# Exploring a nanobody interface with an Asp23/Gls24 protein

The starting design is a 123-residue nanobody that has no reliably predicted position on its target, an Asp23/Gls24 family envelope stress response protein from a Chloroflexota bacterium.

Target sequence: MTDIRPQDTITIHPSVLLTTAERAATNVKGVSRMGNIPDVVVNLFRGHPQGNGVVLDLDKDKTVRIELYLVMMAGIDMVQTSKLVQQAVTRSIQDLVGMTVRAVNVHIEDVDYVSAEQPG

Starting nanobody: QVQLQESGGGLVQAGGSLRLSCAASGRTFSDLIMGWFRQAPGKEREFVTAISWSGGSANYADSVKGRFTISRDNAKNTAYLQMNSLKPEDTAVYYCAGAPSLLYLIRKIGSYWGQGTQVTVSS

This is the structural model for those sequences.
């Protein structure tokens, strides 16, 4: 069964969720980088988990709502790419930490028109 | 597709308290971030407060911080605004608002609004 005593606990710092969401989003083809969280959003969510283009709304029942602020590459299908980001972030958060993802909202803040090609 | 209805407004003396309610019907209430705005005569609607979908995060305009408290009960599809230590400057029509995201709420784009309830604070 399990070797864990009933009073034993596991605590996952919210920064793990932020990093997981950021990595999952930027791994989707068409996403250039994380965007900035608008100042109005940062101010309204002061003291709550946010950073690097991610804002989390954590509920008591291990449910999370995720707001993503992204910069997309030019010339891609932004709606389809956003849906792929939603799927990738949902899977990563649920698989890694076992939380229910209620929503992943994607905000496209800018478009990069210069290719992100690797040198060489 | 979401209908919001405020209640609880009225006339109150300075220093008094009122509790506003905002009942939602239609779309799932828990999918909305909720907020309160107010509009004094001849002025634009101004932000008062907003509360996250779960109710775990809330923020307030500086002018009401410490005096007003937003809350929500997702089981009852209702948001509340407890207003304490009321001042004549708080006199306005108070509007309940809801949106799928914070930016929609703040920018007043694609958000849902009630018809407003008058709050009058006499000196």
């Amino acid at each position: 069964m399990t070797d864990i005593r009933p009073q034993d606990t596991i605590t996952i710092h919210p920064s793990v969720l932020l990093t997981t969401a950021e990595r999952a989003a930027t791994n989707v083809k068409g996403v250039s980088r994380m965007g900035n969280i608008p100042d109005v959003v940062v101010n309204l969510f002061r003291g709550h988990p946010q950073g690097n283009g991610v804002v989390l709304d954590l509920d008591k029942d291990k449910t999370v709502r995720i707001e993503l602020y992204l910069v997309m590459m030019a010339g891609i299908d932004m709606v389809q790419t956003s849906k792929l980001v939603q799927q990738a972030v949902t899977r990563s958060i649920q698989d890694l930490v076992g939380m229910t993802v209620r929503a992943v909202n994607v905000h496209i803040e800018d478009v990069d028109y210069v290719s992100a090609e690797q040198p060489g | 597709q979401v209908q919001l209805q405020e209640s609880g407004g009225g006339l109150v003396q300075a220093g008094g308290s009122l509790r506003l309610s905002c009942a939602a019907s239609g779309r799932t209430f828990s999918d909305l971030i909720m907020g309160w705005f107010r509009q004094a005569p001849g002025k634009e609607r101004e932000f008062v407060t907003a509360i996250s979908w779960s109710g775990g995060s809330a923020n307030y305009a500086d002018s009401v911080k410490g005096r007003f408290t937003i809350s929500r009960d997702n089981a009852k599809n209702t948001a509340y605004l407890q207003m304490n230590s009321l001042k004549p400057e708080d006199t306005a029509v108070y509007y309940c608002a809801g949106a799928p995201s914070l930016l929609y709420l703040i920018r007043k784009i694609g958000s849902y609004w009630g018809q407003g309830t008058q709050v009058t604070v006499s000196s």

All structures and effects described here come from computation, with nothing measured in the laboratory. Residues are numbered sequentially along each chain, without an antibody numbering scheme. Substitutions are always in the binder, whose binding loops are CDR1, CDR2 and CDR3. Each design is built on and compared with the best so far, called the reference.

## G56R and L102P

What happens when CDR2 gains an arginine and CDR3 a proline?

Prediction: Computed binding goes up sharply, and this design becomes the reference. The nanobody now has a defined position. Its R56 forms a salt bridge with target D59 and a backbone hydrogen bond with H48, despite the target's positive K60 nearby. Binder P102 rests against target V41, L44, F45 and E67. A rigid, nonpolar ring plausibly suits this largely hydrophobic patch, but neither substitution can be credited alone.

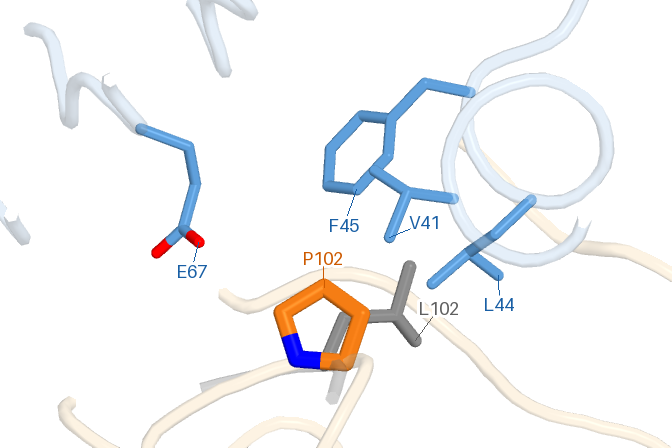
L102P beside target V41, L44, F45 and E67, with the old side chain gray, the new one orange and target residues blue. Throughout, dashed lines are the polar contacts of just the one model drawn; the text goes by what most predictions agree on, which may be fewer bonds.

## I106L and G110A

Do two conservative changes in CDR3 matter?

Prediction: Predicted binding is essentially unchanged, so the reference stays. Leucine lies against target V40 just as isoleucine does, and position 110 makes no lasting contact as either glycine or alanine.

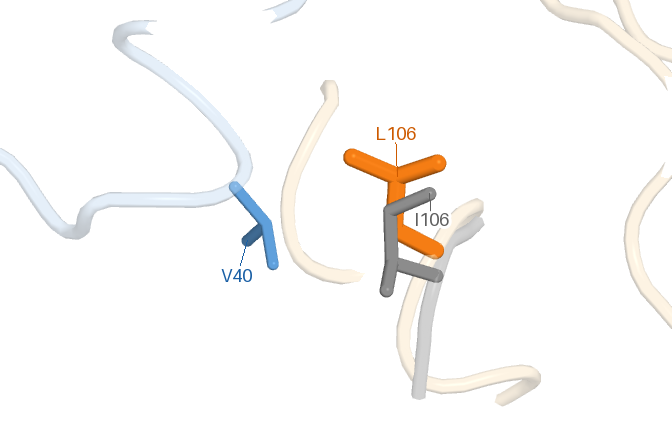
I106L next to target V40.

## S54N and R56L

How does CDR2 fare with asparagine at 54 and leucine at 56?

Prediction: The pair is expected to hurt badly and is dropped. Binder S54 hydrogen-bonds to target D57 through both backbone and side chain, whereas N54 only grazes that strand. L56 loses the arginine's links to target H48 and D59. Binder S52 and W53 also lose their bonds to D57, suggesting that the whole loop loosens.

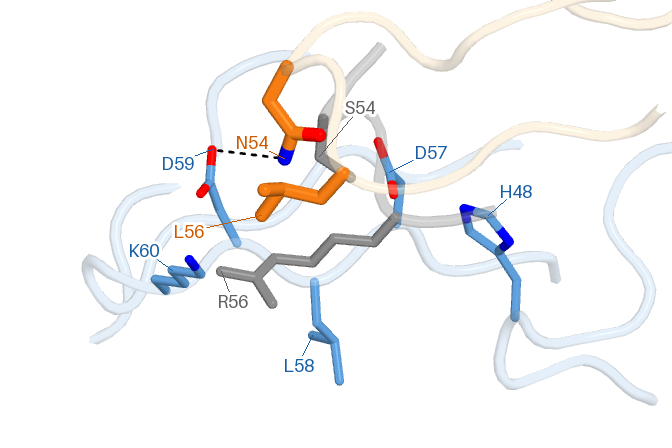
S54N and R56L with target H48, D57, D59 and K60.

## I33Y

What does a tyrosine do at position 33 in CDR1?

Prediction: This design is far inferior by the score. Binder I33 leans on target L44, while the tyrosine reaches F45 and hydrogen-bonds to D57. Other contacts appear, including a salt bridge from binder D31 to target R102. However, binder W53 leaves target F45 and E67, and binder S54 loses its backbone bond to D57. The bulky ring probably displaces CDR2, at a cost the new contacts do not repay.

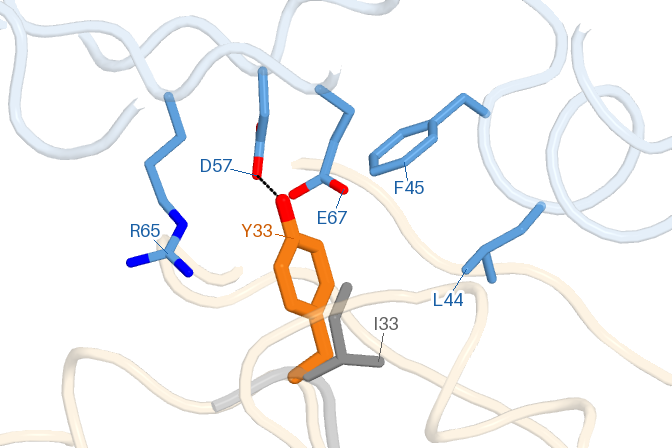
I33Y among target L44, F45, D57, R65 and E67.

## I106L

What is the effect of leucine at 106 on its own?

Prediction: Computed binding holds level, and the reference is retained. Both isomers offer target V40 a similar hydrophobic surface. Binder P102 loses its contact with target L44, with no evident penalty.

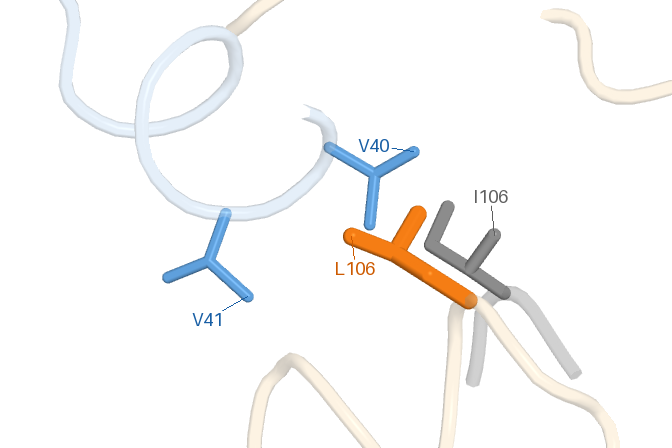
I106L near target V40 and V41.

## P100E

What follows when glutamate replaces the proline at 100 in CDR3?

Prediction: The substitution is expected to make little difference and is not adopted here. Proline only brushes target N105, whereas glutamate forms a backbone hydrogen bond with it. Binder R56 also settles against target D59. These added contacts do not explain the flat result.

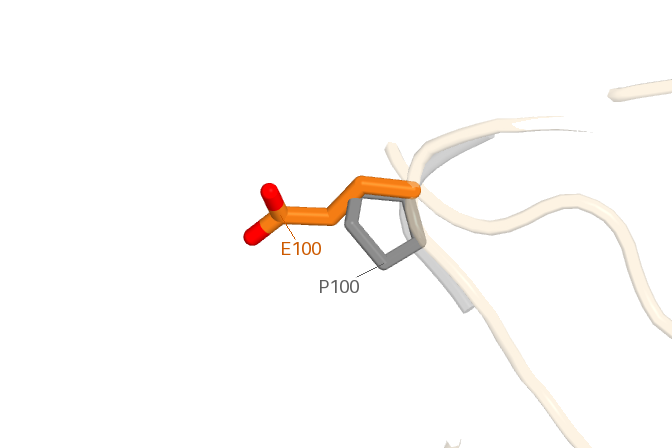
P100E, with no target residue close enough to be drawn.

## A58L, N59F and P100T

How do two larger hydrophobic residues in CDR2 combine with a threonine in CDR3?

Prediction: Predicted binding is reduced, so the reference stands. Binder L58, like the alanine, hardly reaches target L44, and binder T100 gains a backbone bond to target N105. Binder F59 lies against target N43 and L44 but lacks the asparagine's hydrogen bond to R46. That loss may contribute, although the three effects cannot be separated.

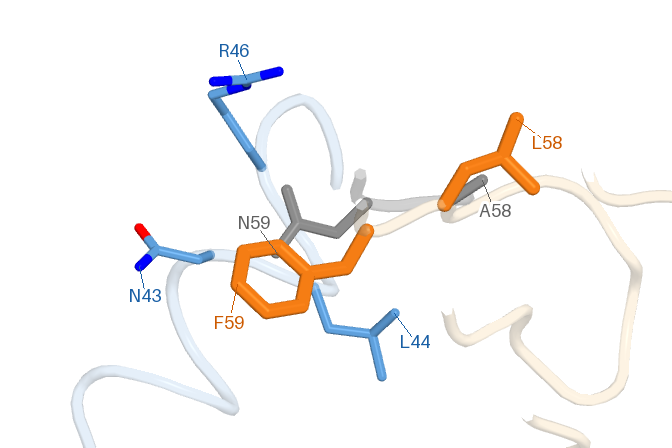
N59F and A58L beside target N43, L44 and R46.

## I33V, P100E and I106L

What if valine at 33 joins the glutamate at 100 and the leucine at 106?

Prediction: Together they are predicted to boost binding, and all three enter the reference. The contacts offer no clear reason: V33 draws back from target L44, E100 only skims target N105, and L106 stays on target V40. The two CDR3 substitutions are each neutral alone, which points to valine or to the combination. A smaller residue at 33 may leave CDR2 more room, consistent with the tyrosine result.

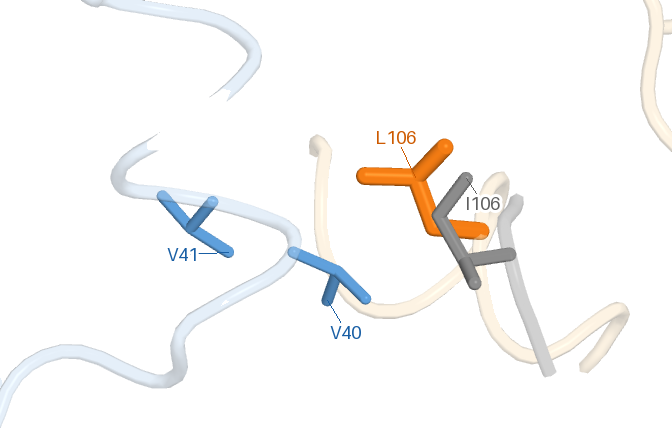
I106L alongside target V40 and V41.

## S52Y, R56D and L106V

What comes of adding a ring and reversing a charge in CDR2 while shortening residue 106?

Prediction: Computed binding goes down steeply. Y52 presses on target F45, H48 and D57 but gives up the serine's hydrogen bond to D57. D56 loses the backbone bond to target H48 and brings a negative charge close to D57. V106 touches target V40 and L44. Lost bonds and repulsion probably outweigh the added packing, and none of the three is kept.

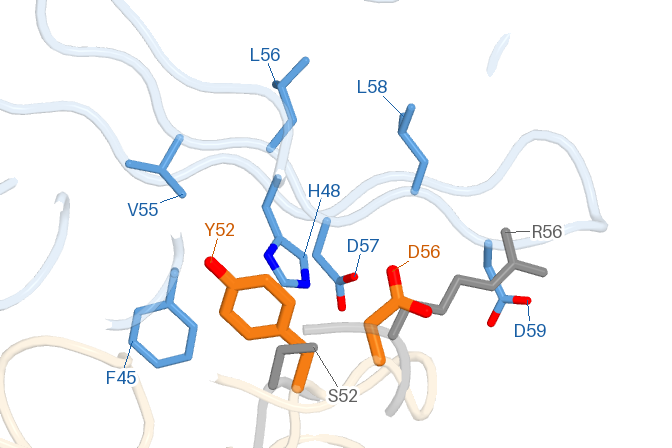
S52Y and R56D facing target F45, H48, D57 and D59.

## S54D

How does the interface respond to aspartate at 54?

Prediction: This single substitution is predicted to diminish binding greatly. The nanobody can no longer be placed with confidence. Binder S54 bonds to target D57 and sits against D59, so aspartate would put a third carboxylate beside two others. Repulsion is a likely cause, and the poor design containing N54 suggests that size may matter too.

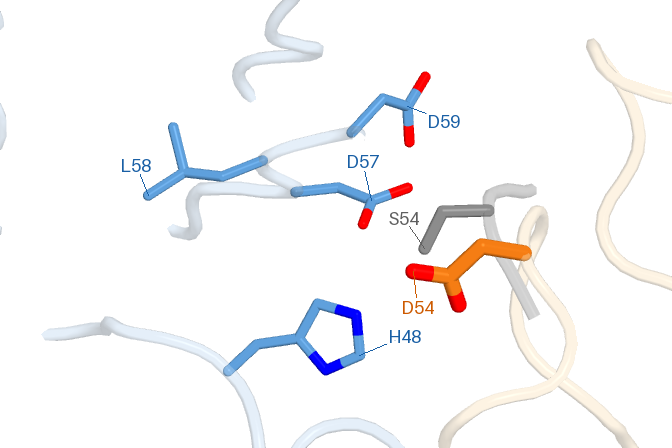
S54D near target H48, D57, L58 and D59.

## S57T

What difference does one extra methyl group make at binder position 57?

Prediction: Predicted binding is strongly reduced. Threonine keeps the serine's contacts with target F45 and H48, including the hydrogen bond to H48, but its surroundings shift. Binder R56 loses its bond to target H48, while binder N59 and L103 leave target N43 and H107, respectively. New packing appears on target L44 and F45, so the branched side chain may be tilting the nanobody.

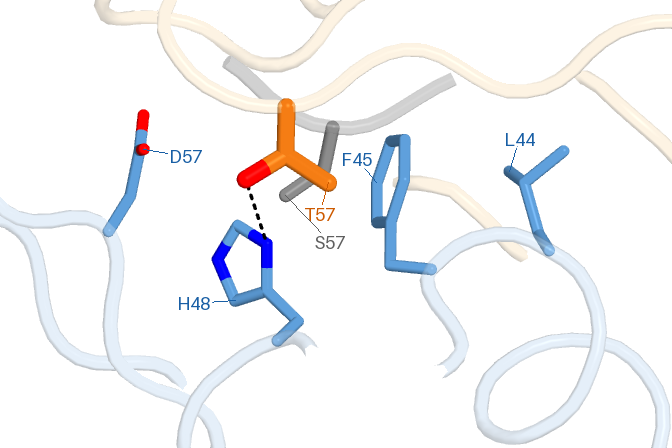
S57T with target L44, F45, H48 and D57.

## S52E and S101T

What happens when one serine in CDR2 becomes glutamate and another in CDR3 becomes threonine?

Prediction: The design is much inferior by the score, and its placement becomes uncertain. In the reference, S52 rests on target F45 and bonds to D57, while binder S101 only grazes target E67, N105 and H107. A longer, negative side chain beside D57 is the likelier problem, though neither change is tested alone.

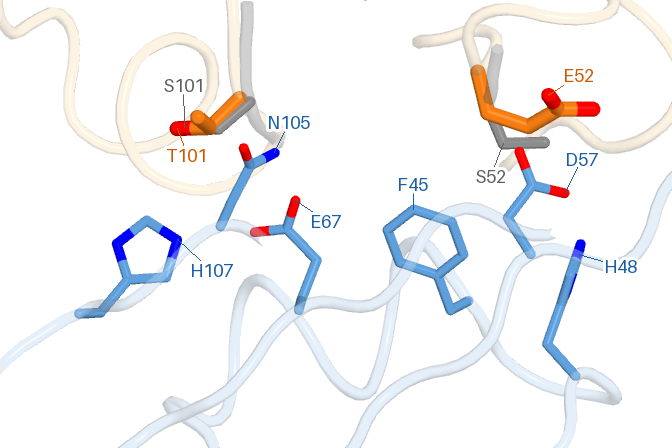
S52E and S101T among target F45, D57, E67, N105 and H107.

## W53Y and P102F

How does a smaller aromatic residue at 53 pair with a new one at 102?

Prediction: The combination is expected to hurt severely, and no dependable arrangement remains. In the reference, W53 spans target F45, D57, R65 and E67, and binder P102 also meets F45 and E67. Tyrosine may cover too little of this shared surface, or phenylalanine may crowd it.

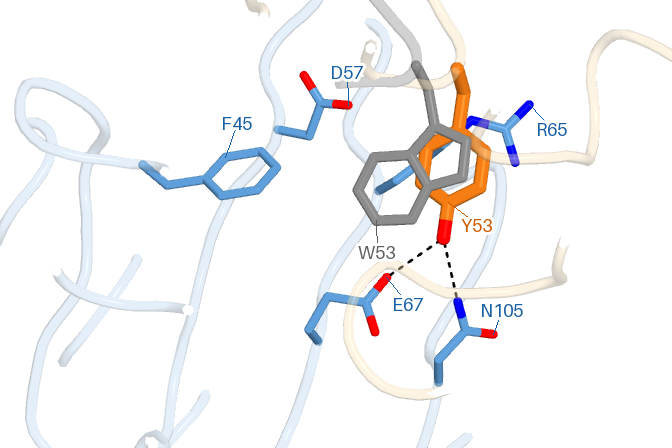
W53Y beside target F45, D57, R65 and E67.

## S57G

What if binder position 57 has no side chain at all?

Prediction: Computed binding goes down, though less than with threonine. Glycine loses the packing on target F45 and H48 and the hydrogen bond to H48, leaving only glancing contacts. Serine stays, apparently because it supplies a hydroxyl without extra bulk.

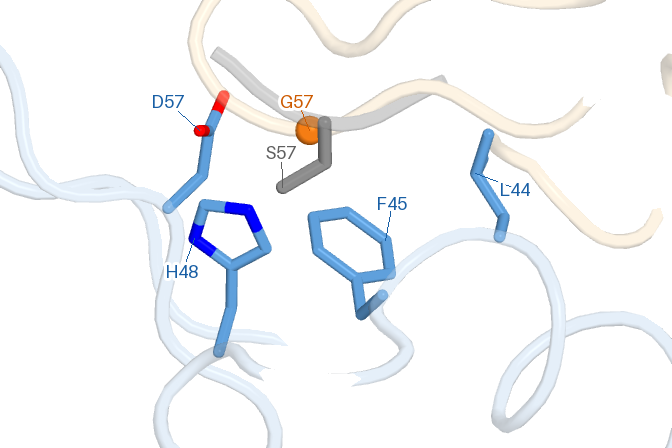
S57G near target L44, F45, H48 and D57.

## A50L, W53N and S54A

What results from enlarging residue 50 while trimming 53 and 54 in CDR2?

Prediction: A large fall in binding is predicted, and the nanobody has no settled position. Binder A50 has little contact to lose. Asparagine, however, lacks the tryptophan's broad ring, and alanine lacks the hydroxyl that bonds to target D57. Either loss could matter, as could crowding by leucine.

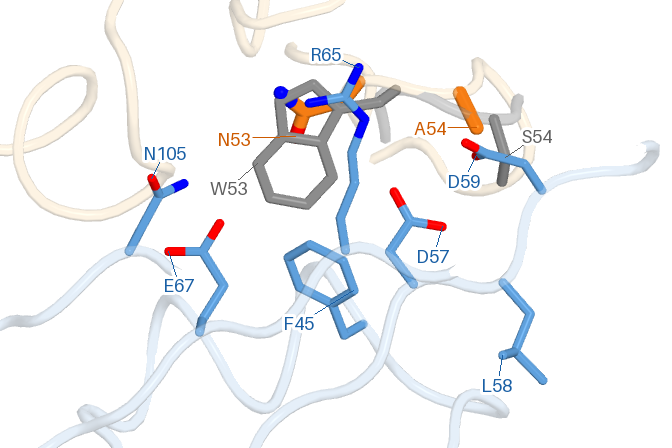
W53N and S54A with target F45, D57, D59, R65 and E67.

## A58T

What does threonine do at position 58 in CDR2?

Prediction: Predicted binding is improved, and A58T joins the reference. Alanine lightly touches target L44, and threonine brushes both N43 and L44. Such faint contacts do not account for the gain, although a polar group may suit this edge of the interface.

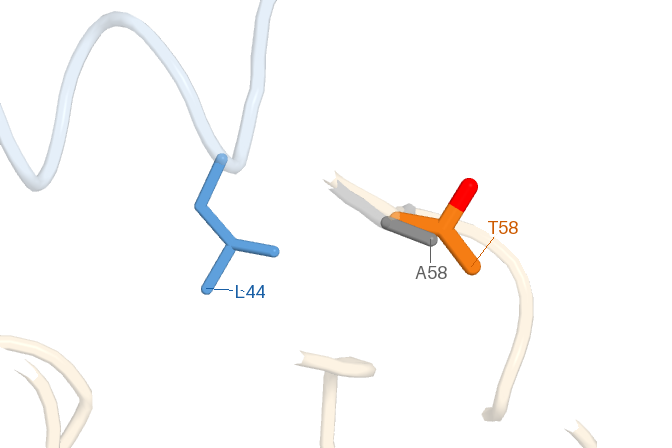
A58T next to target L44.

## T58S

Does it matter if that threonine loses its methyl group?

Prediction: Computed binding is about the same, and T58 stays. Serine still skims target L44, though no longer N43. The methyl therefore seems dispensable, which fits the idea that polarity is what counts here.

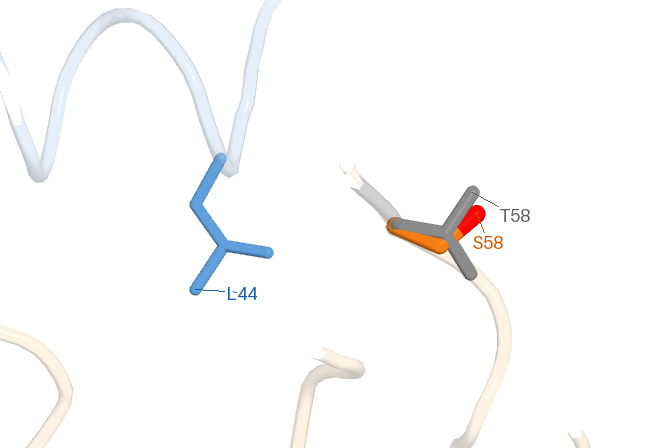
T58S beside target L44.

## T58Q and L106F

How do larger side chains fare at 58 and 106?

Prediction: The design is comparable by the score, so the reference is unchanged. Q58 remains at the fringe of target N43 and L44, and F106 covers target V40 and L44 as leucine does. Binder S101 gains hydrogen bonds to target E67 and H107 without a net benefit. Both substituted positions appear to have spare room.

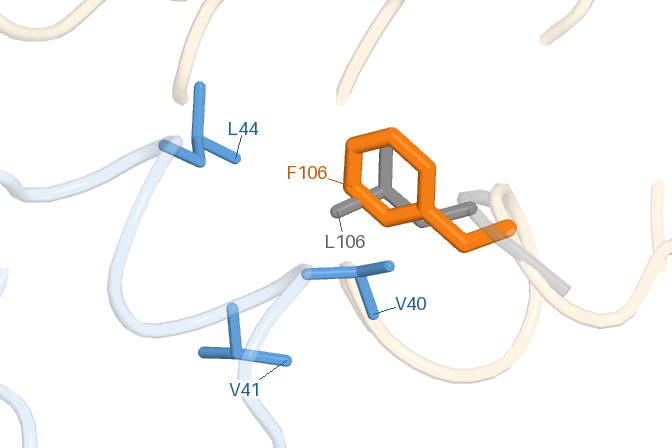
L106F near target V40, V41 and L44.

## The final design

The best design overall is the reference established by A58T. It carries I33V, G56R, A58T, P100E, L102P and I106L, has a confidently modelled interface, and is predicted to bind far better than the starting nanobody.

Final sequence: QVQLQESGGGLVQAGGSLRLSCAASGRTFSDLVMGWFRQAPGKEREFVTAISWSGRSTNYADSVKGRFTISRDNAKNTAYLQMNSLKPEDTAVYYCAGAESPLYLLRKIGSYWGQGTQVTVSS

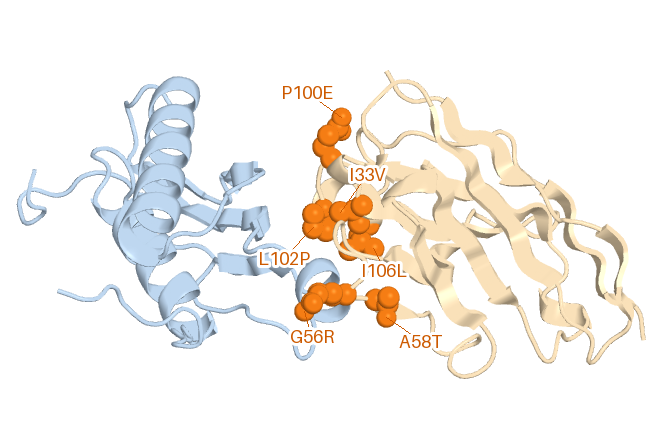
The whole final complex, with the target pale blue, the binder pale orange and side chains that differ from the start as orange spheres.

## What this target wants from a binder

The predictions favor a closely fitted CDR2 along the target strand bearing D57 and D59. Small hydroxyl side chains at binder 52 and 54 bond to D57, and the broad ring of binder W53 covers target D57, R65 and E67. At binder 57, serine fits against target F45 and H48 and outperforms both threonine and glycine.

Arginine at 56 and proline at 102 bring the largest predicted gain as a pair. In the final model, R56 bonds through the backbone to target H48, and P102 sits on target V41, F45 and E67. Binder L103 and Y104 extend the interface to target H107, and binder S30 and D31 engage target R65, though these four are never varied.

Elsewhere, the predictions favor a compact aliphatic residue at 33 and a polar one at 58, and they tolerate isoleucine, leucine or phenylalanine at 106, against target V40. They argue against a bulky ring at 33, designs that shrink W53, and acidic residues at 52, 54 or 56 facing the target's acidic strand.